Substitutions in a minibinder directed at a Flavobacteriales DUF1579 protein

The starting design was a 79-residue minibinder whose first two helices and their connecting loop lay against the strands and loops of its target, a DUF1579 domain-containing protein from Flavobacteriales. All structures and changes in binding described here were computed, not measured.

Target sequence: MIKTKTYLVLFLMPLLVWSQDNKLDGFDNLVDKTWIAKGEWSNGYEFKQEVSYNYDLNKMIVVAKSKGFTNEAQTEYGSRNHGIRKYDAEKDTIEFWEFDVFGGVTQGTVEFKDMGIFYHCKYGKAMVSDCWEYVDDRTYKFTLGSYKDGQWKAVYLQAEFKLKEE

Starting binder sequence: MDPDEPLSPEELEEIMADIKRLLYNNGPMEIMDDGDLERIIRRIARGFADDLDLTPAEREQLERAVDQYIEELKAARAQ

Modelled complex:
């Protein structure tokens, strides 16, 4: 009877799990860094929105945490969103959850396409997407809008995220 | 949906809540002046109107709700 095969199977199973590709590696340039949205400050506030990305749970997830204004009057600044990105092997999809400071959750899918990281979801019945498009290792172009059939049918907002030097 | 019937107050409130949630969840609003912010809100509202296939009368209802929201938002952001 072959006892050696039992040890070999157990030893190989963890390696096979870790040797499977990292479906979240499209986040690699973002992780362990903080990214700042900057633009023309016409309202007199010195402000920036910050987003930090990290792997967690042995790279099984990516966590994105943002800071910004937490109220409509823009008088309070703090944690705004806590986001999770996770590969679902059964569906062969990357899913995301964005938990916000207002007690809501937005859920959808992530797609790595061209130089972009696309998030696809719904707000009520409306389809909404955003994209972090790689420009260089220190710069992403952010687009929010309606993305259908490989095209932006409408663009609601664009911004630029720059790497925070620290 | 009947093309001649306007949005109920409940339906209008739900659409506005979704627009507001999108605005606050997904963008660096802090980098926009009031004019840019107004343009972004109107783009979202018109994009939602297209996705929901709203009638011209329903679009007018939504635009009036957006007008009111923008005035409230500008007042809240003023010193």
């Amino acid at each position: 009877m072959i006892k050696t095969k039992t040890y070999l199977v157990l030893f190989l199973m963890p390696l096979l799990v870790w040797s499977q590709d990292n479906k979240l590696d499209g986040f690699d340039n973002l992780v362990d860094k903080t990214w700042i949205a900057k633009g023309e400050w016409s309202n007199g506030y010195e402000f920036k929105q910050e987003v930090s990305y990290n792997y967690d749970l042995n790279k099984m997830i990516v966590v994105a945490k943002s800071k910004g204004f937490t109220n409509e009057a823009q008088t309070e600044y703090g944690s705004r969103n806590h986001g999770i990105r996770k590969y679902d092997a059964e569906k062969d999809t990357i899913e995301f959850w964005e938990f916000d400071v207002f007690g809501g959750v937005t859920q959808g899918t992530v797609e790595f396409k061209d130089m972009g990281i696309f998030y696809h979801c719904k707000y009520g019945k409306a389809m909404v997407s955003d994209c972090w498009e790689y420009v260089d290792d220190r710069t992403y172009k952010f687009t929010l809008g309606s993305y259908k059939d490989g095209q932006w049918k409408a663009v609601y907002l664009q911004a630029e995220f720059k790497l925070k030097e620290e | 949906m009947d093309p001649d019937e306007p949005l109920s107050p409940e339906e209008l409130e739900e659409i506005m809540a979704d627009i507001k949630r999108l605005l606050y969840n997904n963008g660096p609003m802090e980098i926009m002046d009031d004019g840019d912010l107004e343009r972004i809100i109107r783009r979202i509202a018109r994009g939602f109107a297209d996705d929901l296939d709203l009638t011209p009368a329903e679009r007018e209802q939504l635009e009036r709700a957006v007008d009111q929201y923008i005035e409230e938002l500008k007042a809240a952001r003023a010193q």

Binder Leu22 in helix 1 and Phe48 in helix 2 met a largely hydrophobic target surface formed by Tyr123, Ala126, Val128, Leu144 and Tyr156. At the end of helix 1, Asn25 and Asn26 formed hydrogen bonds with target Asp100 and Tyr123, respectively, and the following loop reached target Trp41 and Phe69. Each variant was made by substituting binder residues in the best design available at that point, termed the parent sequence.

1. Changing arginine 43 to glutamate, leucine 52 to phenylalanine and leucine 73 to histidine left predicted affinity essentially unchanged. Glu43 still lay against target Tyr156, and Phe52 extended the contact with target Lys125 to Gly124 and Ala126. Position 73 lost a marginal contact, and binder Asn26 lost its hydrogen bond. Gains and losses may have cancelled, and the parent sequence was retained.

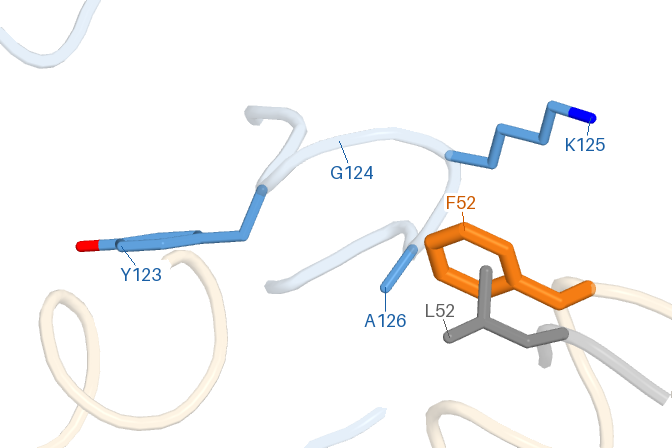
Leucine 52 to phenylalanine near target Gly124, Lys125 and Ala126, with the old side chain gray, the new one orange and target residues blue. These views use one predicted model apiece and draw its polar contacts as dashes; a bond that most other predictions lack is treated as absent in the text.

2. Substitution of isoleucine 44 to valine had no appreciable effect on modelled affinity and was not adopted. Although smaller by one carbon, valine still reached target Tyr156, suggesting that either branched side chain could serve here.

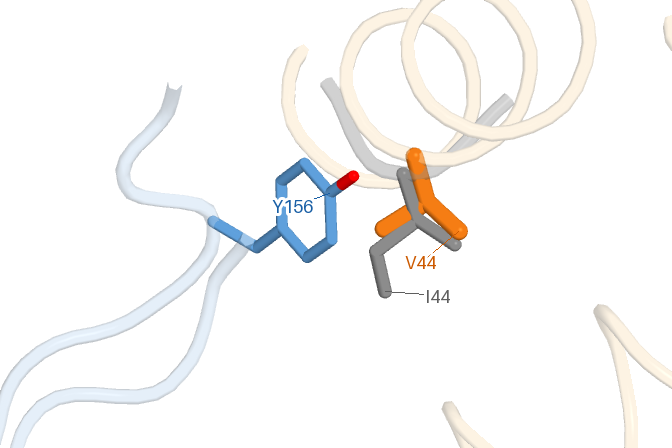
Isoleucine 44 to valine beside target Tyr156.

3. Changing phenylalanine 48 to leucine was expected to reduce affinity. The ring had rested on target Tyr123, Ala126 and Val128, whereas leucine only grazed Ala126, Val128 and Tyr156. The smaller side chain probably covered this hydrophobic patch less completely, and phenylalanine was kept.

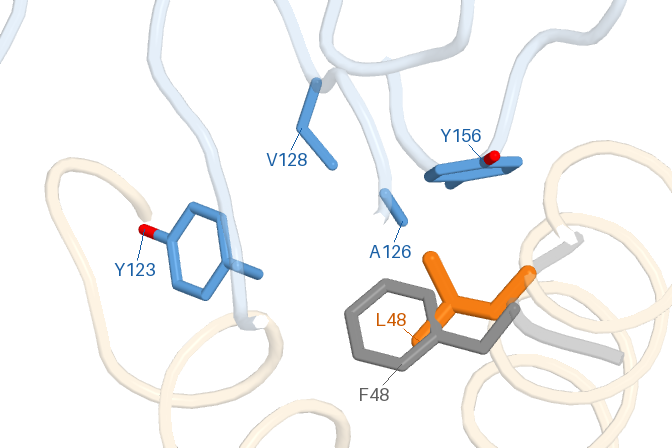
Phenylalanine 48 to leucine among target Tyr123, Ala126, Val128 and Tyr156.

4. With asparagine 25 to aspartate and aspartate 36 to phenylalanine, predicted affinity was higher, and this variant became the parent sequence. Position 25 exchanged its hydrogen bond with target Asp100 for one with Tyr123, although it now placed a negative charge near Asp100. Phe36 met target Trp41, whereas aspartate had made no persistent contact. Either the aromatic contact or the new hydrogen bond could have outweighed the likely repulsion, but their effects were not separated.

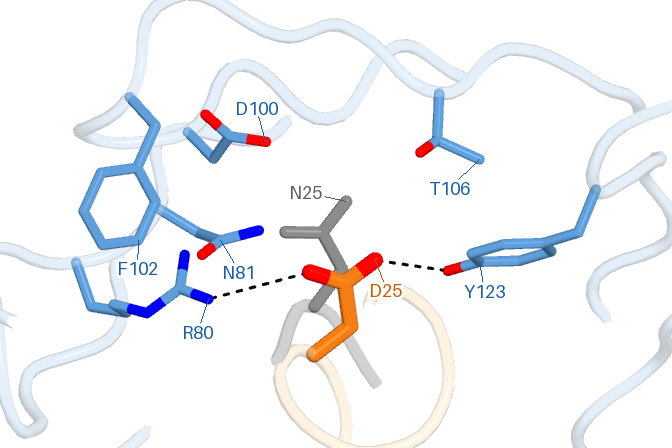
Asparagine 25 to aspartate near target Asp100, Thr106 and Tyr123.

5. Substituting proline 28 to leucine made the design more likely to bind, by the model, and the change was carried forward. In the parent sequence, this loop proline lay against target Phe69, while leucine only brushed Leu144 and Leu157. Such light contacts did not explain the gain, though release of proline's backbone constraint may have contributed.

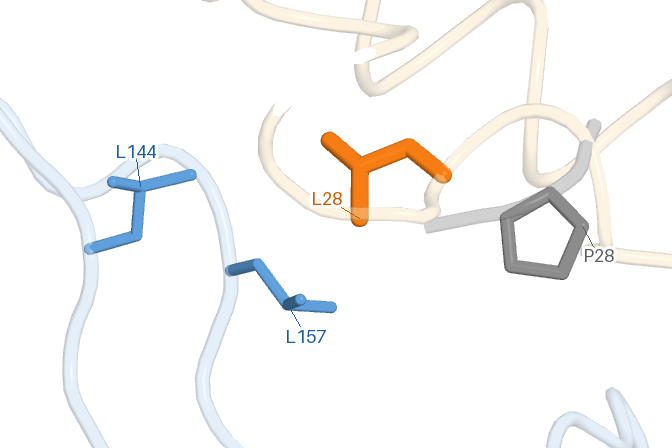
Proline 28 to leucine near target Leu144 and Leu157, with the old binder superimposed on the new pose.

6. The variant combining arginine 21 to alanine, glutamate 30 to valine and isoleucine 31 to leucine had lower predicted affinity and was set aside. Ala21 still touched target Tyr123, and Leu31 gained contact with Trp41. Val30, however, lay against target Gln74, bonding through its own backbone, and gave up glutamate's packing and hydrogen bond to the Phe69 backbone. That loss was a plausible cause, though not an isolated one.

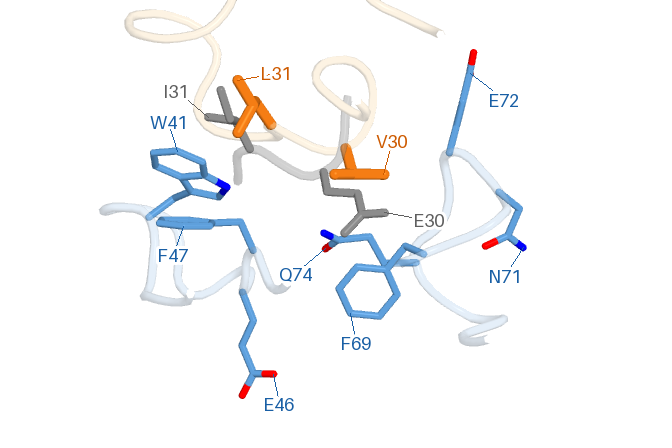
Glutamate 30 to valine and isoleucine 31 to leucine near target Trp41, Phe69 and Gln74.

7. Together, leucine 28 to tyrosine, phenylalanine 36 to methionine and isoleucine 40 to valine made little difference to expected affinity. The binder shifted, with Tyr28 hydrogen bonding to target Asp130 and contacting Phe142 and Leu144, and Val40 settling against Leu157. Met36 made only glancing contact, as Phe36 did in this parent. Binder Leu22 and Asn26 lost contact with target Tyr156 and Leu144, respectively, perhaps offsetting the gains. The parent sequence stood.

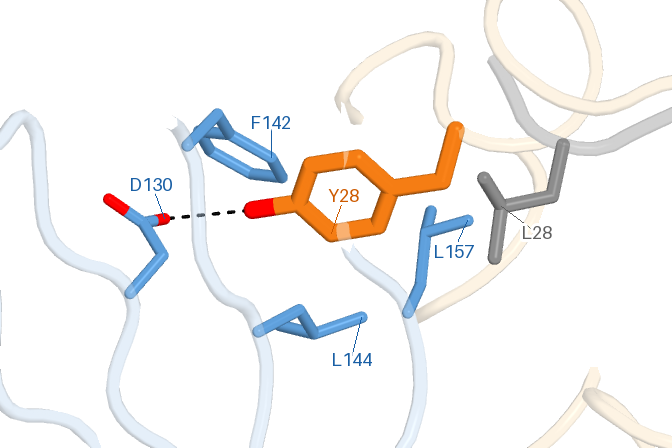
Leucine 28 to tyrosine near target Asp130, Phe142, Leu144 and Leu157.

8. Changing phenylalanine 36 to serine, arginine 43 to threonine and isoleucine 44 to valine was expected to reduce affinity greatly, and none was kept. Thr43 and Val44 both still touched target Tyr156, but arginine's hydrogen bond to its backbone disappeared, as did the bond from binder Glu30 to target Phe69. Ser36 had no stable contact. Since Val44 alone had been tolerated earlier, the other substitutions or their combination seemed more likely responsible.

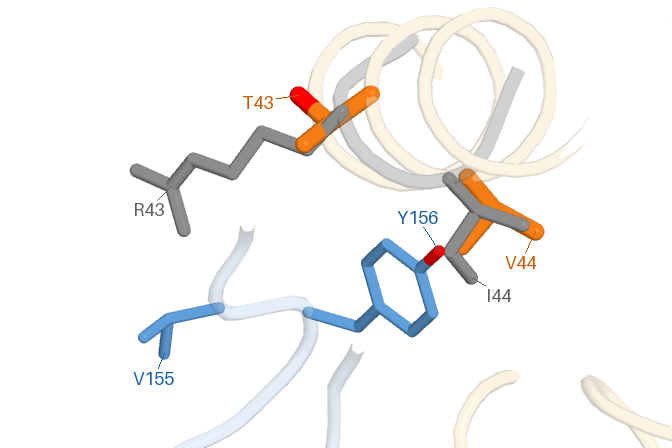
Arginine 43 to threonine and isoleucine 44 to valine beside target Val155 and Tyr156.

9. A variant carrying leucine 22 to arginine, glycine 47 to alanine and leucine 52 to phenylalanine was far less likely to bind, by the model, and was discarded. It could not be placed reliably on the target, so its contacts were unknown. Leu22 had sat among target Tyr123, Val128 and Tyr156, where burying a charge would probably be costly, although the other substitutions could also have contributed.

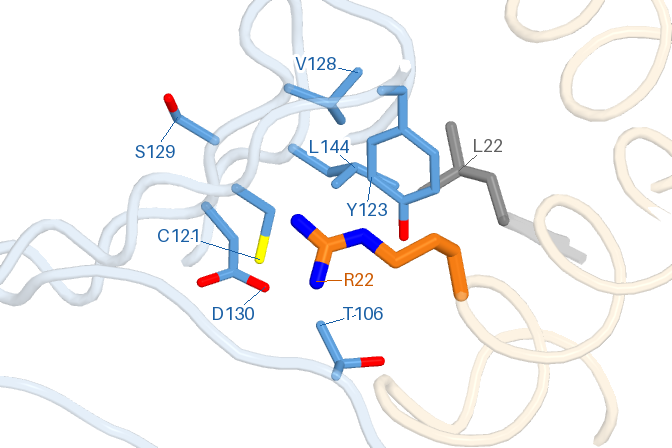
Leucine 22 to arginine with target Tyr123, Val128, Asp130 and Leu144.

10. After leucine 28 to alanine, arginine 39 to leucine and isoleucine 44 to valine, predicted affinity was lower, leaving the parent sequence in place. Alanine lost the light contacts with target Leu144 and Leu157. Neither residue at position 39 engaged the target steadily, and Val44 stayed on Tyr156. Side-chain bulk at position 28 may therefore have mattered, but these small contact changes did not establish a cause.

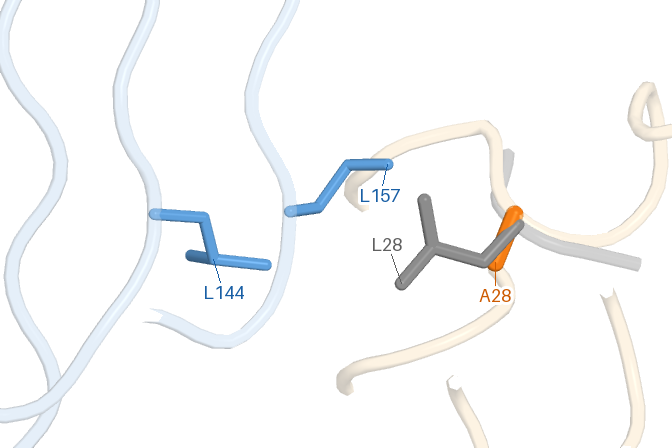
Leucine 28 to alanine near target Leu144 and Leu157.

11. The substitutions tyrosine 24 to arginine, asparagine 26 to tyrosine and methionine 32 to lysine were expected to enhance affinity, and all three entered the parent sequence. Where Asn26 had touched only target Leu144, Tyr26 also reached Phe142 and hydrogen bonded to Asp130. A ring tipped with a hydroxyl appeared well suited to hydrophobic residues adjoining a carboxylate. Arg24 kept the bond from its backbone to target Arg80 and added contact with Phe102, while position 32 remained without a steady partner. Individual contributions were not resolved.

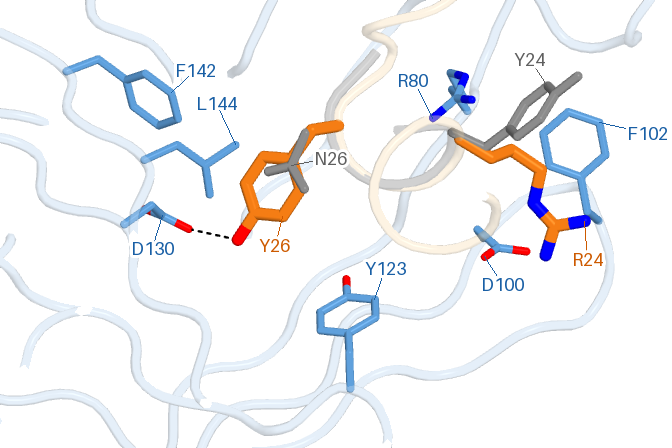
Asparagine 26 to tyrosine and tyrosine 24 to arginine with target Arg80, Phe102, Asp130, Phe142 and Leu144.

12. Changing arginine 24 to lysine gave about the same predicted affinity, so arginine remained. Both long, basic side chains lay against target Phe102, and the hydrogen bond to Arg80 came from the binder backbone, which probably explained the tolerance.

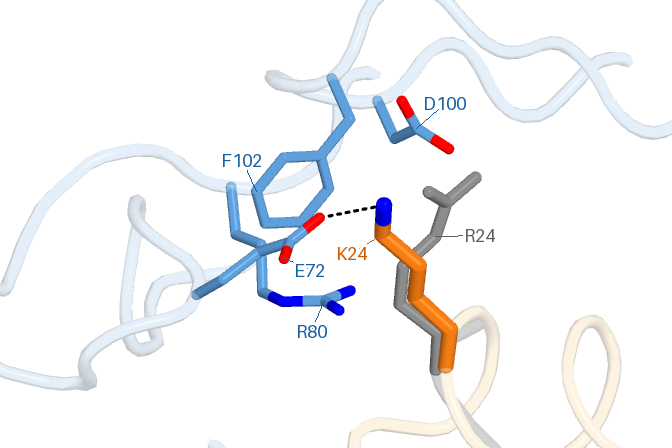
Arginine 24 to lysine near target Arg80 and Phe102.

13. With tyrosine 26 to methionine, glutamate 30 to tyrosine and isoleucine 40 to phenylalanine, the model rated binding less likely, and the variant was dropped. Met26 retained contact with target Leu144 but lost Asp130 and Phe142. Tyr30 left target Phe69 for Asn71, Glu72 and Gln74. Although Phe40 gained packing against target Trp41 and Leu157, this apparently did not compensate for the interactions lost at positions 26 and 30.

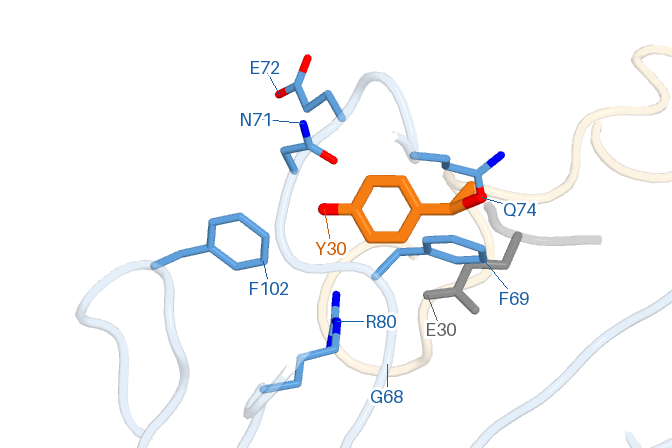
Glutamate 30 to tyrosine near target Phe69, Asn71, Glu72 and Gln74.

14. Pairing tyrosine 26 to leucine with glutamate 30 to leucine lowered predicted affinity, and neither was retained. Leu26 contacted target Leu144, and Leu30 contacted Phe69 and Gln74, but the hydrogen bonds to Asp130 and the Phe69 backbone were absent. Hydrophobic contact alone thus seemed insufficient at one or both positions.

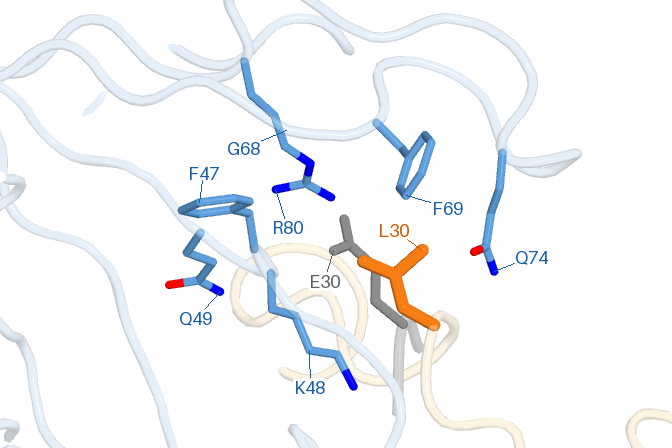
Glutamate 30 to leucine near target Phe69 and Gln74.

15. For glutamate 30 to aspartate, glycine 47 to phenylalanine and leucine 52 to valine, predicted affinity was much lower, and the parent sequence was kept. The shorter Asp30 bonded to target Gln74 instead of the Phe69 backbone. Phe47 met target Ala154 and Tyr156, while Val52 lost contact with Ala126. Binder Arg43 and Asp51 also lost their respective hydrogen bonds to target Tyr156 and Ser146, suggesting that bulk at position 47 may have disturbed the seating of helix 2.

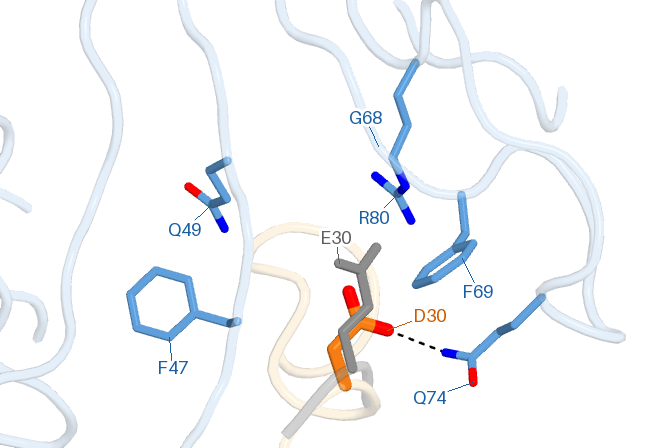
Glutamate 30 to aspartate near target Phe69 and Gln74.

16. Substituting arginine 21 to lysine and aspartate 25 to tyrosine was expected to reduce affinity, and the variant was not adopted. Lys21 preserved the contact with target Tyr123. Tyr25 lay against target Glu98 and Thr106 and bonded through its backbone to Arg80, but lacked aspartate's hydrogen bonds to Thr106 and Tyr123. Those bonds may have been worth more than relief of the repulsion with target Asp100.

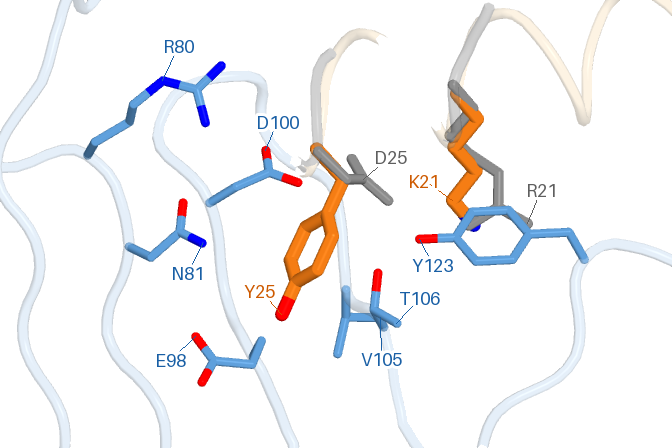
Aspartate 25 to tyrosine and arginine 21 to lysine with target Glu98, Asp100, Thr106 and Tyr123.

The best design was variant 11, which had a confidently modelled interface and much higher predicted affinity than the starting design. It differed from the start in carrying Arg24, Asp25, Tyr26, Leu28, Lys32 and Phe36.

Final binder sequence: MDPDEPLSPEELEEIMADIKRLLRDYGLMEIKDDGFLERIIRRIARGFADDLDLTPAEREQLERAVDQYIEELKAARAQ

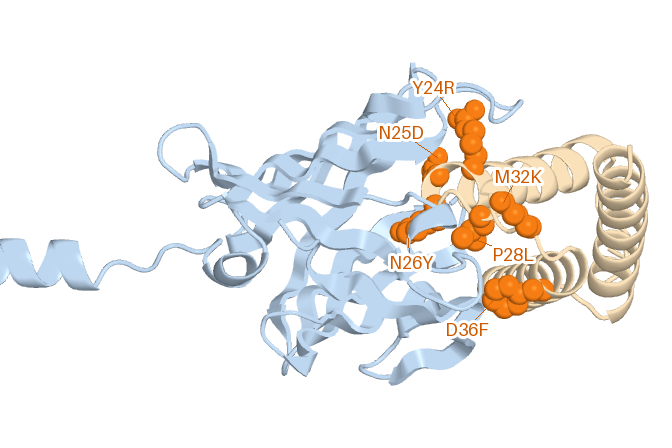
The final complex, with the target pale blue, the binder pale orange and side chains that differ from the start shown as orange spheres.

Overall, the predictions favored a hydrophobic centre bordered by well-placed hydrogen bonds. Binder Leu22 and aromatic Phe48 covered target Tyr123 and Val128, while isoleucine or valine at position 44 met Tyr156. Around them, the favored pairings were binder Asp25 with target Thr106 and Tyr123, Tyr26 with Asp130 and its hydrophobic neighbours, Glu30 with the Phe69 backbone, and Arg43 with the Tyr156 backbone. Leucine was preferred to proline at binder position 28, Phe36 could reach target Trp41, and position 24 accepted arginine or lysine.

The predictions argued against shrinking binder Phe48 to leucine. Less certainly, because the evidence came from combined substitutions, they disfavored a charge at position 22, a bulky residue at 47, very small residues at 28 or 36, and replacements that gave up the hydrogen bonds at 25, 26, 30 or 43, even when new packing was gained.